# Side-chain swaps in a minibinder against a LUD domain protein

The target is a LUD domain-containing protein from the archaeal family Natrialbaceae, and the sequence here may be just one domain of it. Its site offers a β-strand flanked by helices and loops. A 75-residue minibinder pairs its own first strand with that one and lays a helix alongside.

Target: MSRNDHVETPDHCRVFRDRLTEVGVDSTIIQATAVAHELEQRLEYPAVGAPLRITDASLPAEIEDEPTLKDLKRAAAGATSACLGVASQGSIVVTPNVQLDGPVSLYPPKHIAVLQVSDIVPDTASALEELSSQFATGANDAVFITGPSSTGDMGKSVVGVHGPAELEVLLVE

Starting binder: MKKKIKIKKGQAYEIILNIGPDVVPKEPVDVEELPDEVKKFWLEIQKEGDKLLEKLKKKTGIKNLKMRLELRVYN

This is the structural model for those sequences.
């Protein structure tokens, strides 16, 4: 039987958003050209960002988009792309070692992730299939993030720093 | 038996997948201590990560690639 309904359907996006809500993450659907404005409305400053990988989407002009470690530690908020959304889990995926997305997503207390609706995949298997090309070209880490961090009291140190106390997702169609 | 790791509903966690020739395996996570939903996701990533690892070995020719999974839980 052929799978002729293969495109990014509203079903994957709706499932993803429902699961995000279940794990305490707000999401908003916007147009790519609105991203800079919507980020400016939501970011607290000083803010840092990683370059967005979405056509016609940009960071606000005032954001620090080549942050030093000091900038990262002082930032009130960070904006990144997410490379995937995993609908079944309500998770986003960032690849920290290639494009600054890791540090910007982890250091500030608030993280706003910008994700194309077309990058929402139904399940974990689909997510890892999509990651195969990135790992072949240099990426060797993927971070599957589910829910915002709790109230900022982190019990254990792991790779990286404390996660953000607040996570939002801007979905670009 | 160790105490079950508690992750409250809506509490954030991260699963970090690393693949590389210099990746050092970590102490195994006791998957039986994870909440059921987290355990399922962990095991799915592990299973699909093993497939990815084998594909990368063939594609790159690096036969000693290793994979590491880490769990990070936030309070």
């Amino acid at each position: 039987m052929s799978r002729n309904d293969h495109v990014e359907t509203p079903d994957h996006c709706r499932v993803f958003r429902d699961r995000l809500t279940e794990v305490g993450v707000d999401s908003t659907i916007i147009q790519a050209t609105a991203v800079a404005h919507e980020l400016e409305q939501r970011l607290e400053y000083p803010a840092v960002g990683a370059p967005l990988r979405i056509t016609d989407a940009s960071l606000p002009a005032e954001i620090e988009d080549e942050p030093t470690l000091k900038d990262l530690k002082r930032a009130a908020a960070g904006a990144t792309s997410a490379c995937l959304g995993v609908a079944s889990q309500g998770s986003i995926v960032v690849t920290p070692n290639v494009q600054l997305d890791g540090p910007v997503s982890l250091y500030p207390p608030k993280h706003i992730a910008v994700l194309q609706v077309s990058d929402i995949v139904p399940d974990t298997a689909s997510a890892l299939e999509e990651l195969s090309s990135q790992f072949a070209t240099g990426a060797n880490d993927a971070v599957f993030i589910t829910g915002p961090s709790s109230t900022g009291d982190m019990g254990k140190s792991v790779v990286g720093v404390h996660g953000p106390a607040e996570l939002e997702v801007l979905l670009v169609e | 038996m160790k105490k079950k790791i508690k992750i409250k509903k809506g509490q954030a966690y991260e699963i970090i997948l690393n693949i590389g020739p210099d990746v050092v395996p970590k102490e195994p996570v006791d998957v039986e201590e994870l909440p059921d939903e987290v355990k399922k996701f962990w095991l799915e990533i592990q299973k699909e990560g093993d497939k990815l690892l084998e594909k990368l070995k063939k594609k790159t020719g690096i036969k000693n690639l290793k994979m590491r999974l880490e769990l990070r839980v936030y309070n």

All structures and binding effects here are computed predictions, not measurements. Each variant makes one or more swaps in the parent, the best binder so far.

## R72I

Binder R72, on the second strand, grazes target L106. Would R72I mature affinity?

No, predicted affinity stays flat, and the parent is kept. I72 rests against target K156 instead, apparently an even trade.

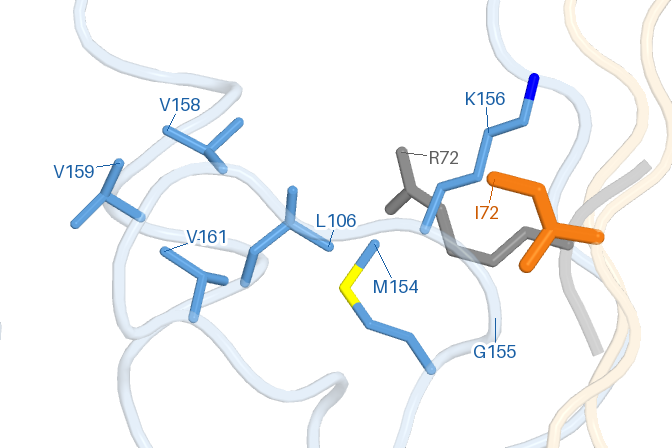
R72I is shown near target L106 and K156, with the old side chain gray, the new one orange and target residues blue. Each close-up shows one of several predicted models, with close polar atoms joined by dashes; some don't hold up in repeat predictions, and the text doesn't count them.

## L52S and L56Y

On the binder's helix, L52 touches target S132 and F135, and L56 also leans on F135. Is binding worse or better with L52S and L56Y?

Worse, the prediction says. Both new residues still reach F135, and Y56 touches target A136 and hydrogen-bonds to its backbone. That may not repay the greasy surface lost with serine.

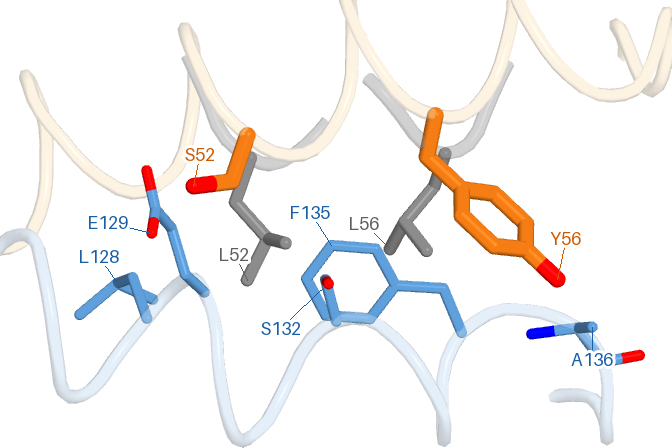
L52S and L56Y appear by target S132, F135 and A136, with the old binder laid onto the new pose.

## I19Q, E44I and K55I

Binder strand residue I19 touches target F135 and pairs backbones with N140. On the helix, E44 hydrogen-bonds to target T124, and K55 forms a salt bridge with target E129. How do I19Q, E44I and K55I alter recognition?

Modelled recognition worsens sharply, and no reliable pose emerges. Removing two polar links while making a hydrophobic contact polar could explain it, but the effects cannot be separated.

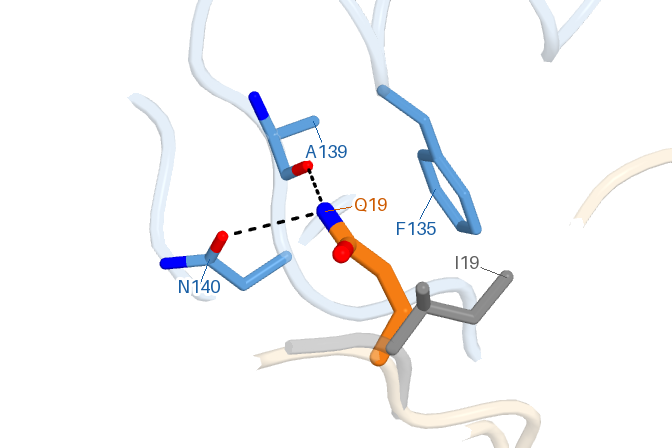
I19Q is shown beside target F135, A139 and N140.

## A12E, Y13W and E44R

Binder loop residue A12 nestles against target G147 and P148, Y13 pairs with and rests on target T146, and E44 bonds to target T124. Would A12E, Y13W and E44R mature affinity?

No, they severely erode predicted affinity. The binder's placement becomes uncertain, so crowding by the larger side chains is only a guess.

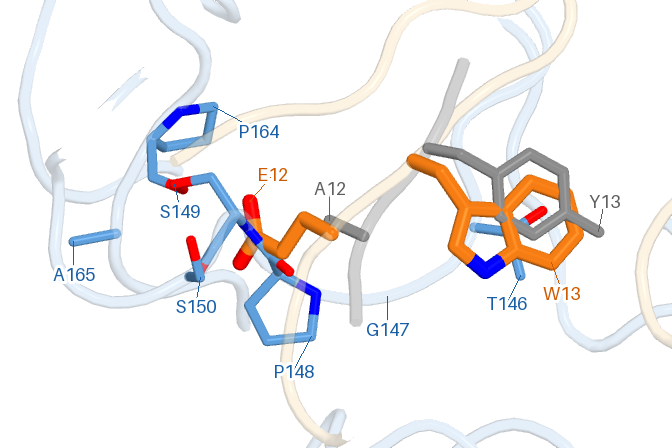
A12E and Y13W are laid onto the parent's pose near target T146, G147 and P148.

## F41A and L52A

From the binder's helix, F41 lies against target Q89, S91, T124 and F144, while L52 covers target S132 and F135. Is binding worse or better with F41A and L52A?

Predicted binding is far worse, with no dependable pose. Two alanines probably leave too little bulk to seat the helix.

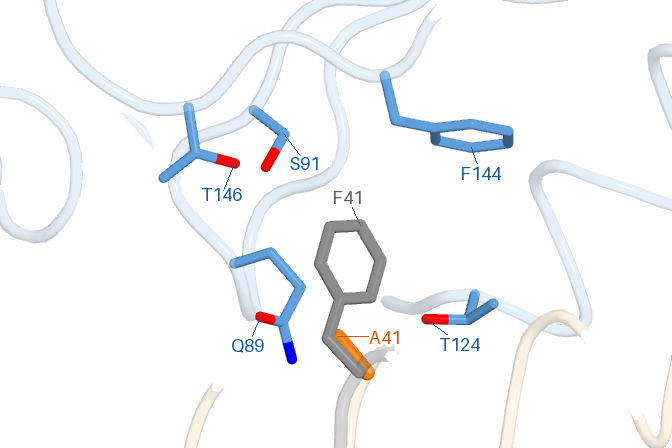
F41A is laid onto the parent's pose among target Q89, S91, T124 and F144.

## I16V

Binder I16, on the pairing strand, touches target V143. How does I16V alter recognition?

Computed recognition is essentially unchanged, and the parent stays. Valine keeps the contact and the branched shape that suits strands, so the extra carbon seems dispensable.

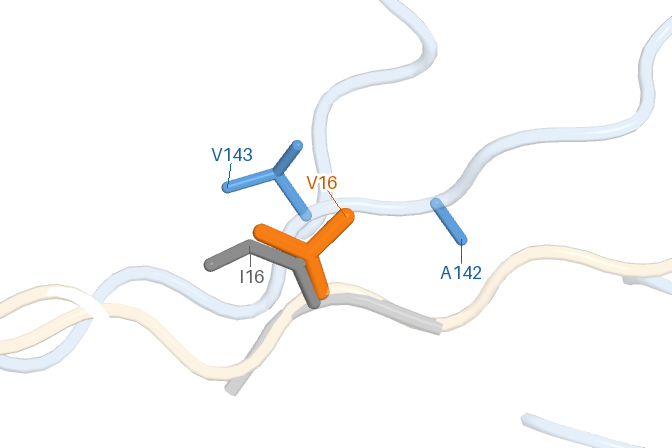
I16V is shown next to target A142 and V143.

## L17F and E44Y

Binder strand residue L17 meets target F135 and pairs with A142, while binder E44 bonds to target T124. Would L17F and E44Y count as affinity-maturing?

No, predicted affinity falls steeply. The rings may be too bulky, but there is no trustworthy pose to check.

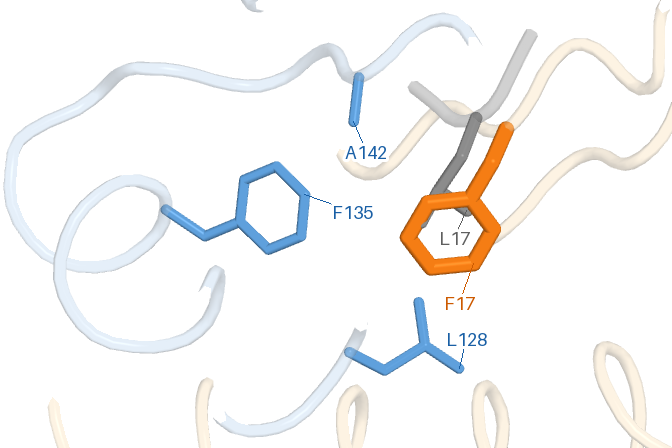
L17F appears with target L128, F135 and A142.

## L56E and R72I

Binder L56 leans on target F135, and R72 skims target L106. Is binding worse or better with L56E and R72I?

It is predicted to be worse. E56 still touches F135, but binder I19 no longer does. Binder I72 meets target S157, and binder N75 gains a backbone hydrogen bond to target T151. Since R72I alone is neutral, the charge beside F135 is the likelier cause.

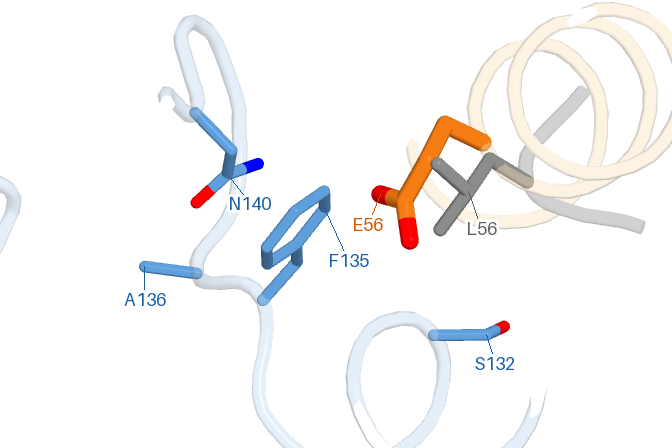
L56E is shown near target S132, F135 and A136.

## N18S

On the binder's pairing strand, N18 hydrogen-bonds to target D141. How does N18S alter recognition?

Predicted recognition improves, making this the new parent. S18 bonds to the same aspartate, so the contacts don't explain the gain. The shorter side chain may simply be easier to hold in place.

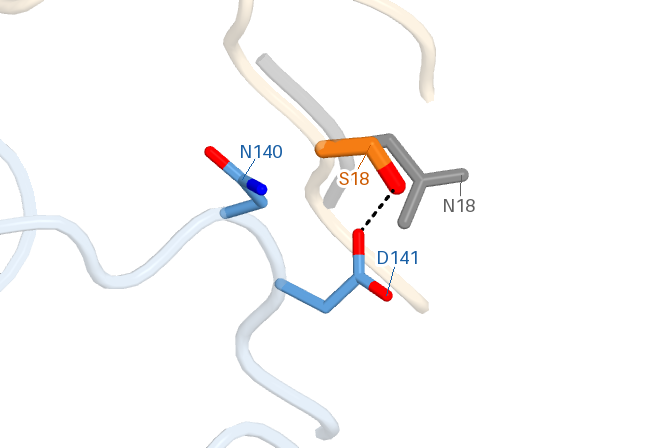
N18S sits beside target N140 and D141.

## I16T and I19F

Binder I16 touches target V143, while I19 touches target F135 and pairs with N140. Would I16T and I19F mature affinity?

No, they erode computed affinity, although those contacts persist. Threonine's polarity or phenylalanine's bulk may fit less well.

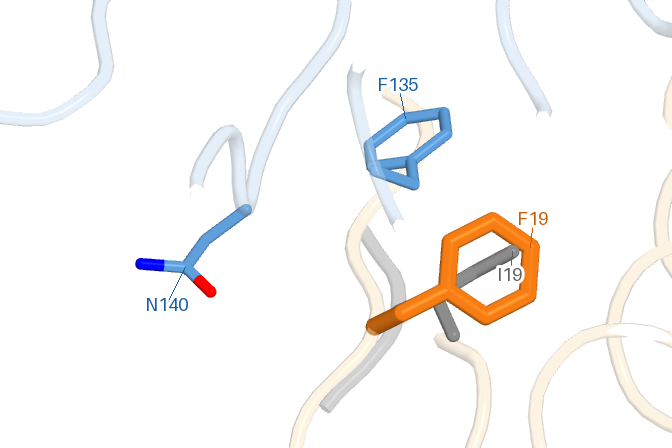
I19F is shown with target F135 and N140.

## F41Y and E48I

Binder F41 sits among target Q89, S91, T124 and F144. Further along the helix, E48 lies on target A125 and L128. Is binding worse or better with F41Y and E48I?

Worse in the model, and the pose shifts. Y41 hydrogen-bonds to S91 but leaves T124 and F144, while I48 picks up T124. Accommodating the hydroxyl may displace the ring.

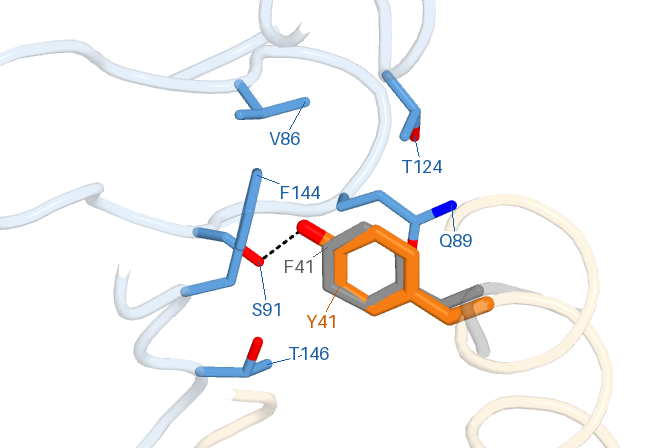
F41Y appears among target Q89, S91, T124 and F144.

## E14A and Y74L

Binder strand residue E14 lies across target V143 and I145. Near the binder's end, loop residue Y74 touches target L106, H162 and G163. How do E14A and Y74L alter recognition?

Modelled recognition improves, and both swaps join the parent. The pose shifts: A14 only brushes the target strand, L74 keeps just L106, and binder E37 gains a salt bridge with target R19. Taking a charge off hydrophobic surface may help, as may the smaller loop residue.

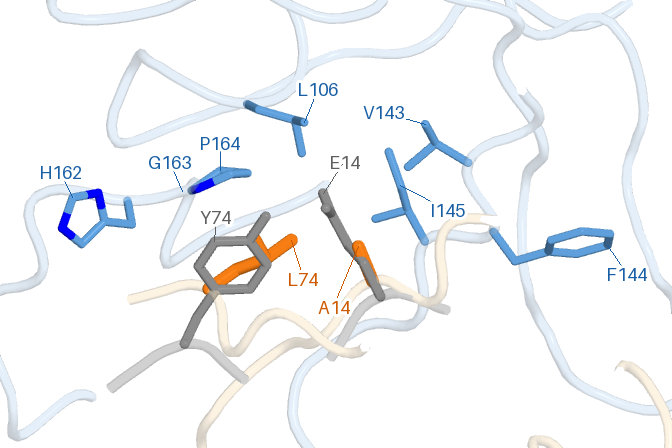
E14A and Y74L are shown with target L106, V143, I145 and H162.

## Y13F, F41Y and E44A

Binder Y13 pairs with target T146, F41 contacts the patch around target F144, and E44 bonds to target T124. Would Y13F, F41Y and E44A mature affinity?

No, expected affinity drops. F13 and Y41 keep their predecessors' contacts, and Y41 adds a hydrogen bond to target S91. A44 still touches T124 but cannot bond through its side chain, and binder E37 loses its bridge to target R19. Those lost polar links may be the cost.

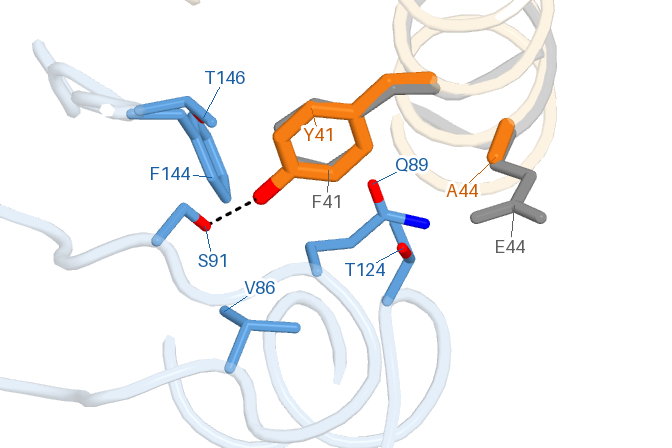
F41Y and E44A appear near target S91, T124 and F144.

## K9P, K63D and E70D

Binder loop residue K9 grazes target G152, D153 and M154. Binder K63, in another loop, and E70, on the second strand, make no lasting target contact. Is binding worse or better with K9P, K63D and E70D?

Better, by prediction, and all three are carried forward. P9 brushes target G155, and neither aspartate holds a contact. Binder K55 regains its bridge to target E129, while binder K59 leaves target A136. The benefit may be indirect, through loop stiffness or overall charge.

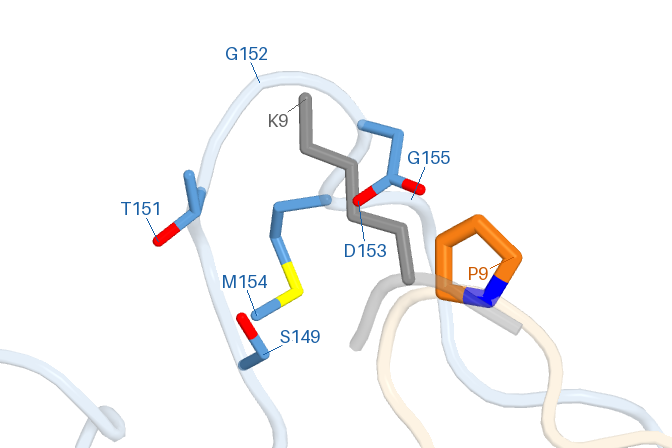
K9P is shown by target G152, D153, M154 and G155.

## P9L and L74Y

Binder P9 skims target G155, and L74 rests on target L106. How do P9L and L74Y alter recognition?

Predicted recognition worsens. L9 reaches target S150 and G152, and Y74 adds target I145, G163 and P164. The pose shifts, bringing binder K4 onto target S157, and binder I7 and L71 onto target V158. This wider footprint may come at the price of a poorer overall fit.

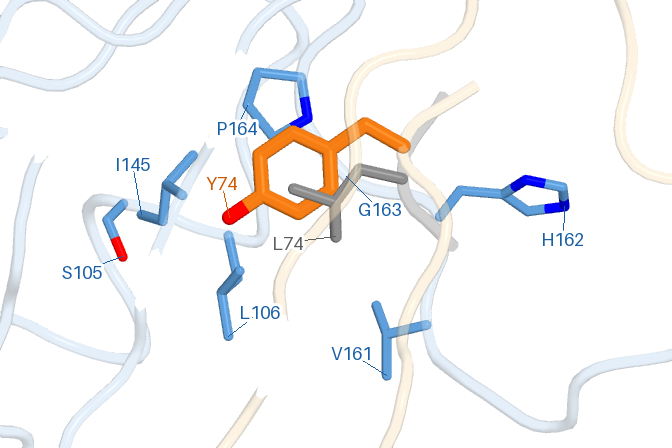
L74Y appears with target L106, I145, G163 and P164.

## E48L

Binder E48 lies along target T124, A125 and L128. Would E48L mature affinity?

No, computed affinity stays flat, so the parent keeps E48. Leucine touches the same residues, and binder K59 returns to target A136. The position seems to rely on its carbons more than its charge.

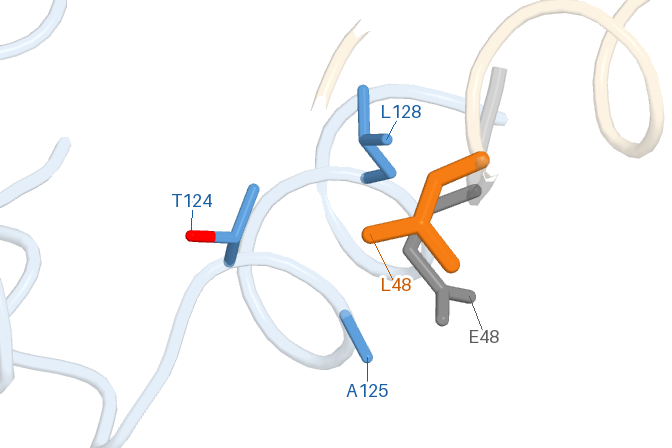
E48L is shown against target T124, A125 and L128.

## F41L, E48Y and K59H

Along the binder's helix, F41 meets target Q89, S91 and F144, E48 meets target T124, A125 and L128, and K59 grazes target S132 and A136. Is binding worse or better with F41L, E48Y and K59H?

Far worse, in the prediction. L41 retains only Q89, Y48 keeps the old contacts, and H59 brushes A136. Binder L17 loses target F135, while binder E37 bonds to target S149. Losing the ring at position 41 is a plausible cause, though it is not tested alone.

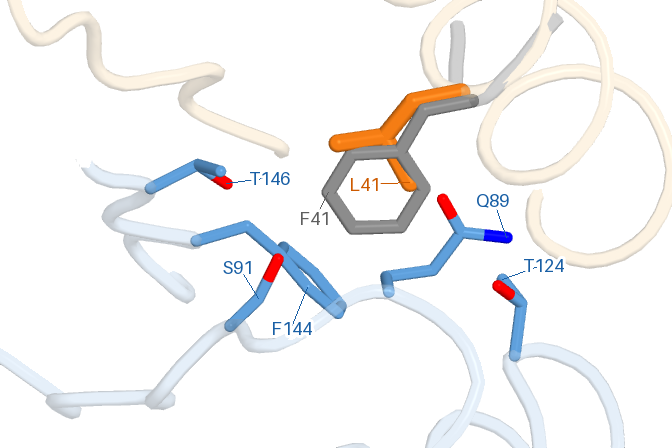
F41L is shown among target Q89, S91 and F144.

## What this target wants

The best design carries K9P, E14A, N18S, K63D, E70D and Y74L. It is predicted to bind far better than the start, with a confidently modelled interface.

Final binder: MKKKIKIKPGQAYAIILSIGPDVVPKEPVDVEELPDEVKKFWLEIQKEGDKLLEKLKKKTGIDNLKMRLDLRVLN

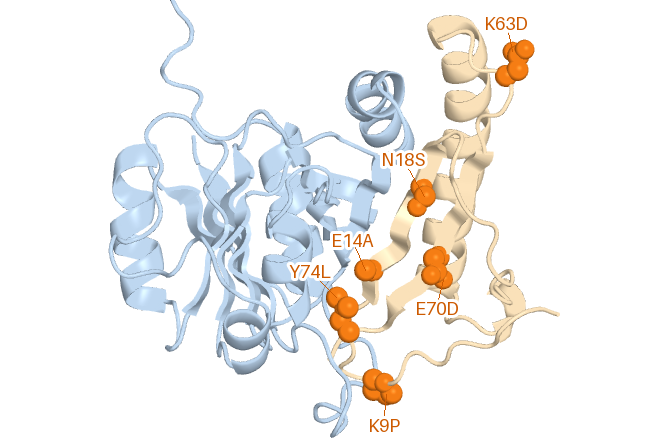
The final complex shows the target in pale blue and the binder in pale orange, with changed side chains as orange spheres.

The predictions favor a strand whose residues 13, 15, 17 and 19 pair backbones with target T146, F144, A142 and N140. On that binder strand, isoleucine or valine suits position 16, and serine at 18 is the only gain traced to a single swap.

They also favor aliphatic binder residues L17, I19, L52 and L56 around target F135, and binder F41 and I45 against target F144. Binder position 48 accepts glutamate or leucine. Polar links border this core, joining binder E44 to target Q89 and T124, E37 to target R19, and K55 to target E129. At the edges, binder A14 with L74, and P9 with D63 and D70, are favored as groups.

The predictions argue against replacing binder F41 or E44, and against polar or aromatic substitutes around target F135, though all of that evidence comes from combined swaps. Extra contacts with the target's loops are no guarantee of better predicted binding.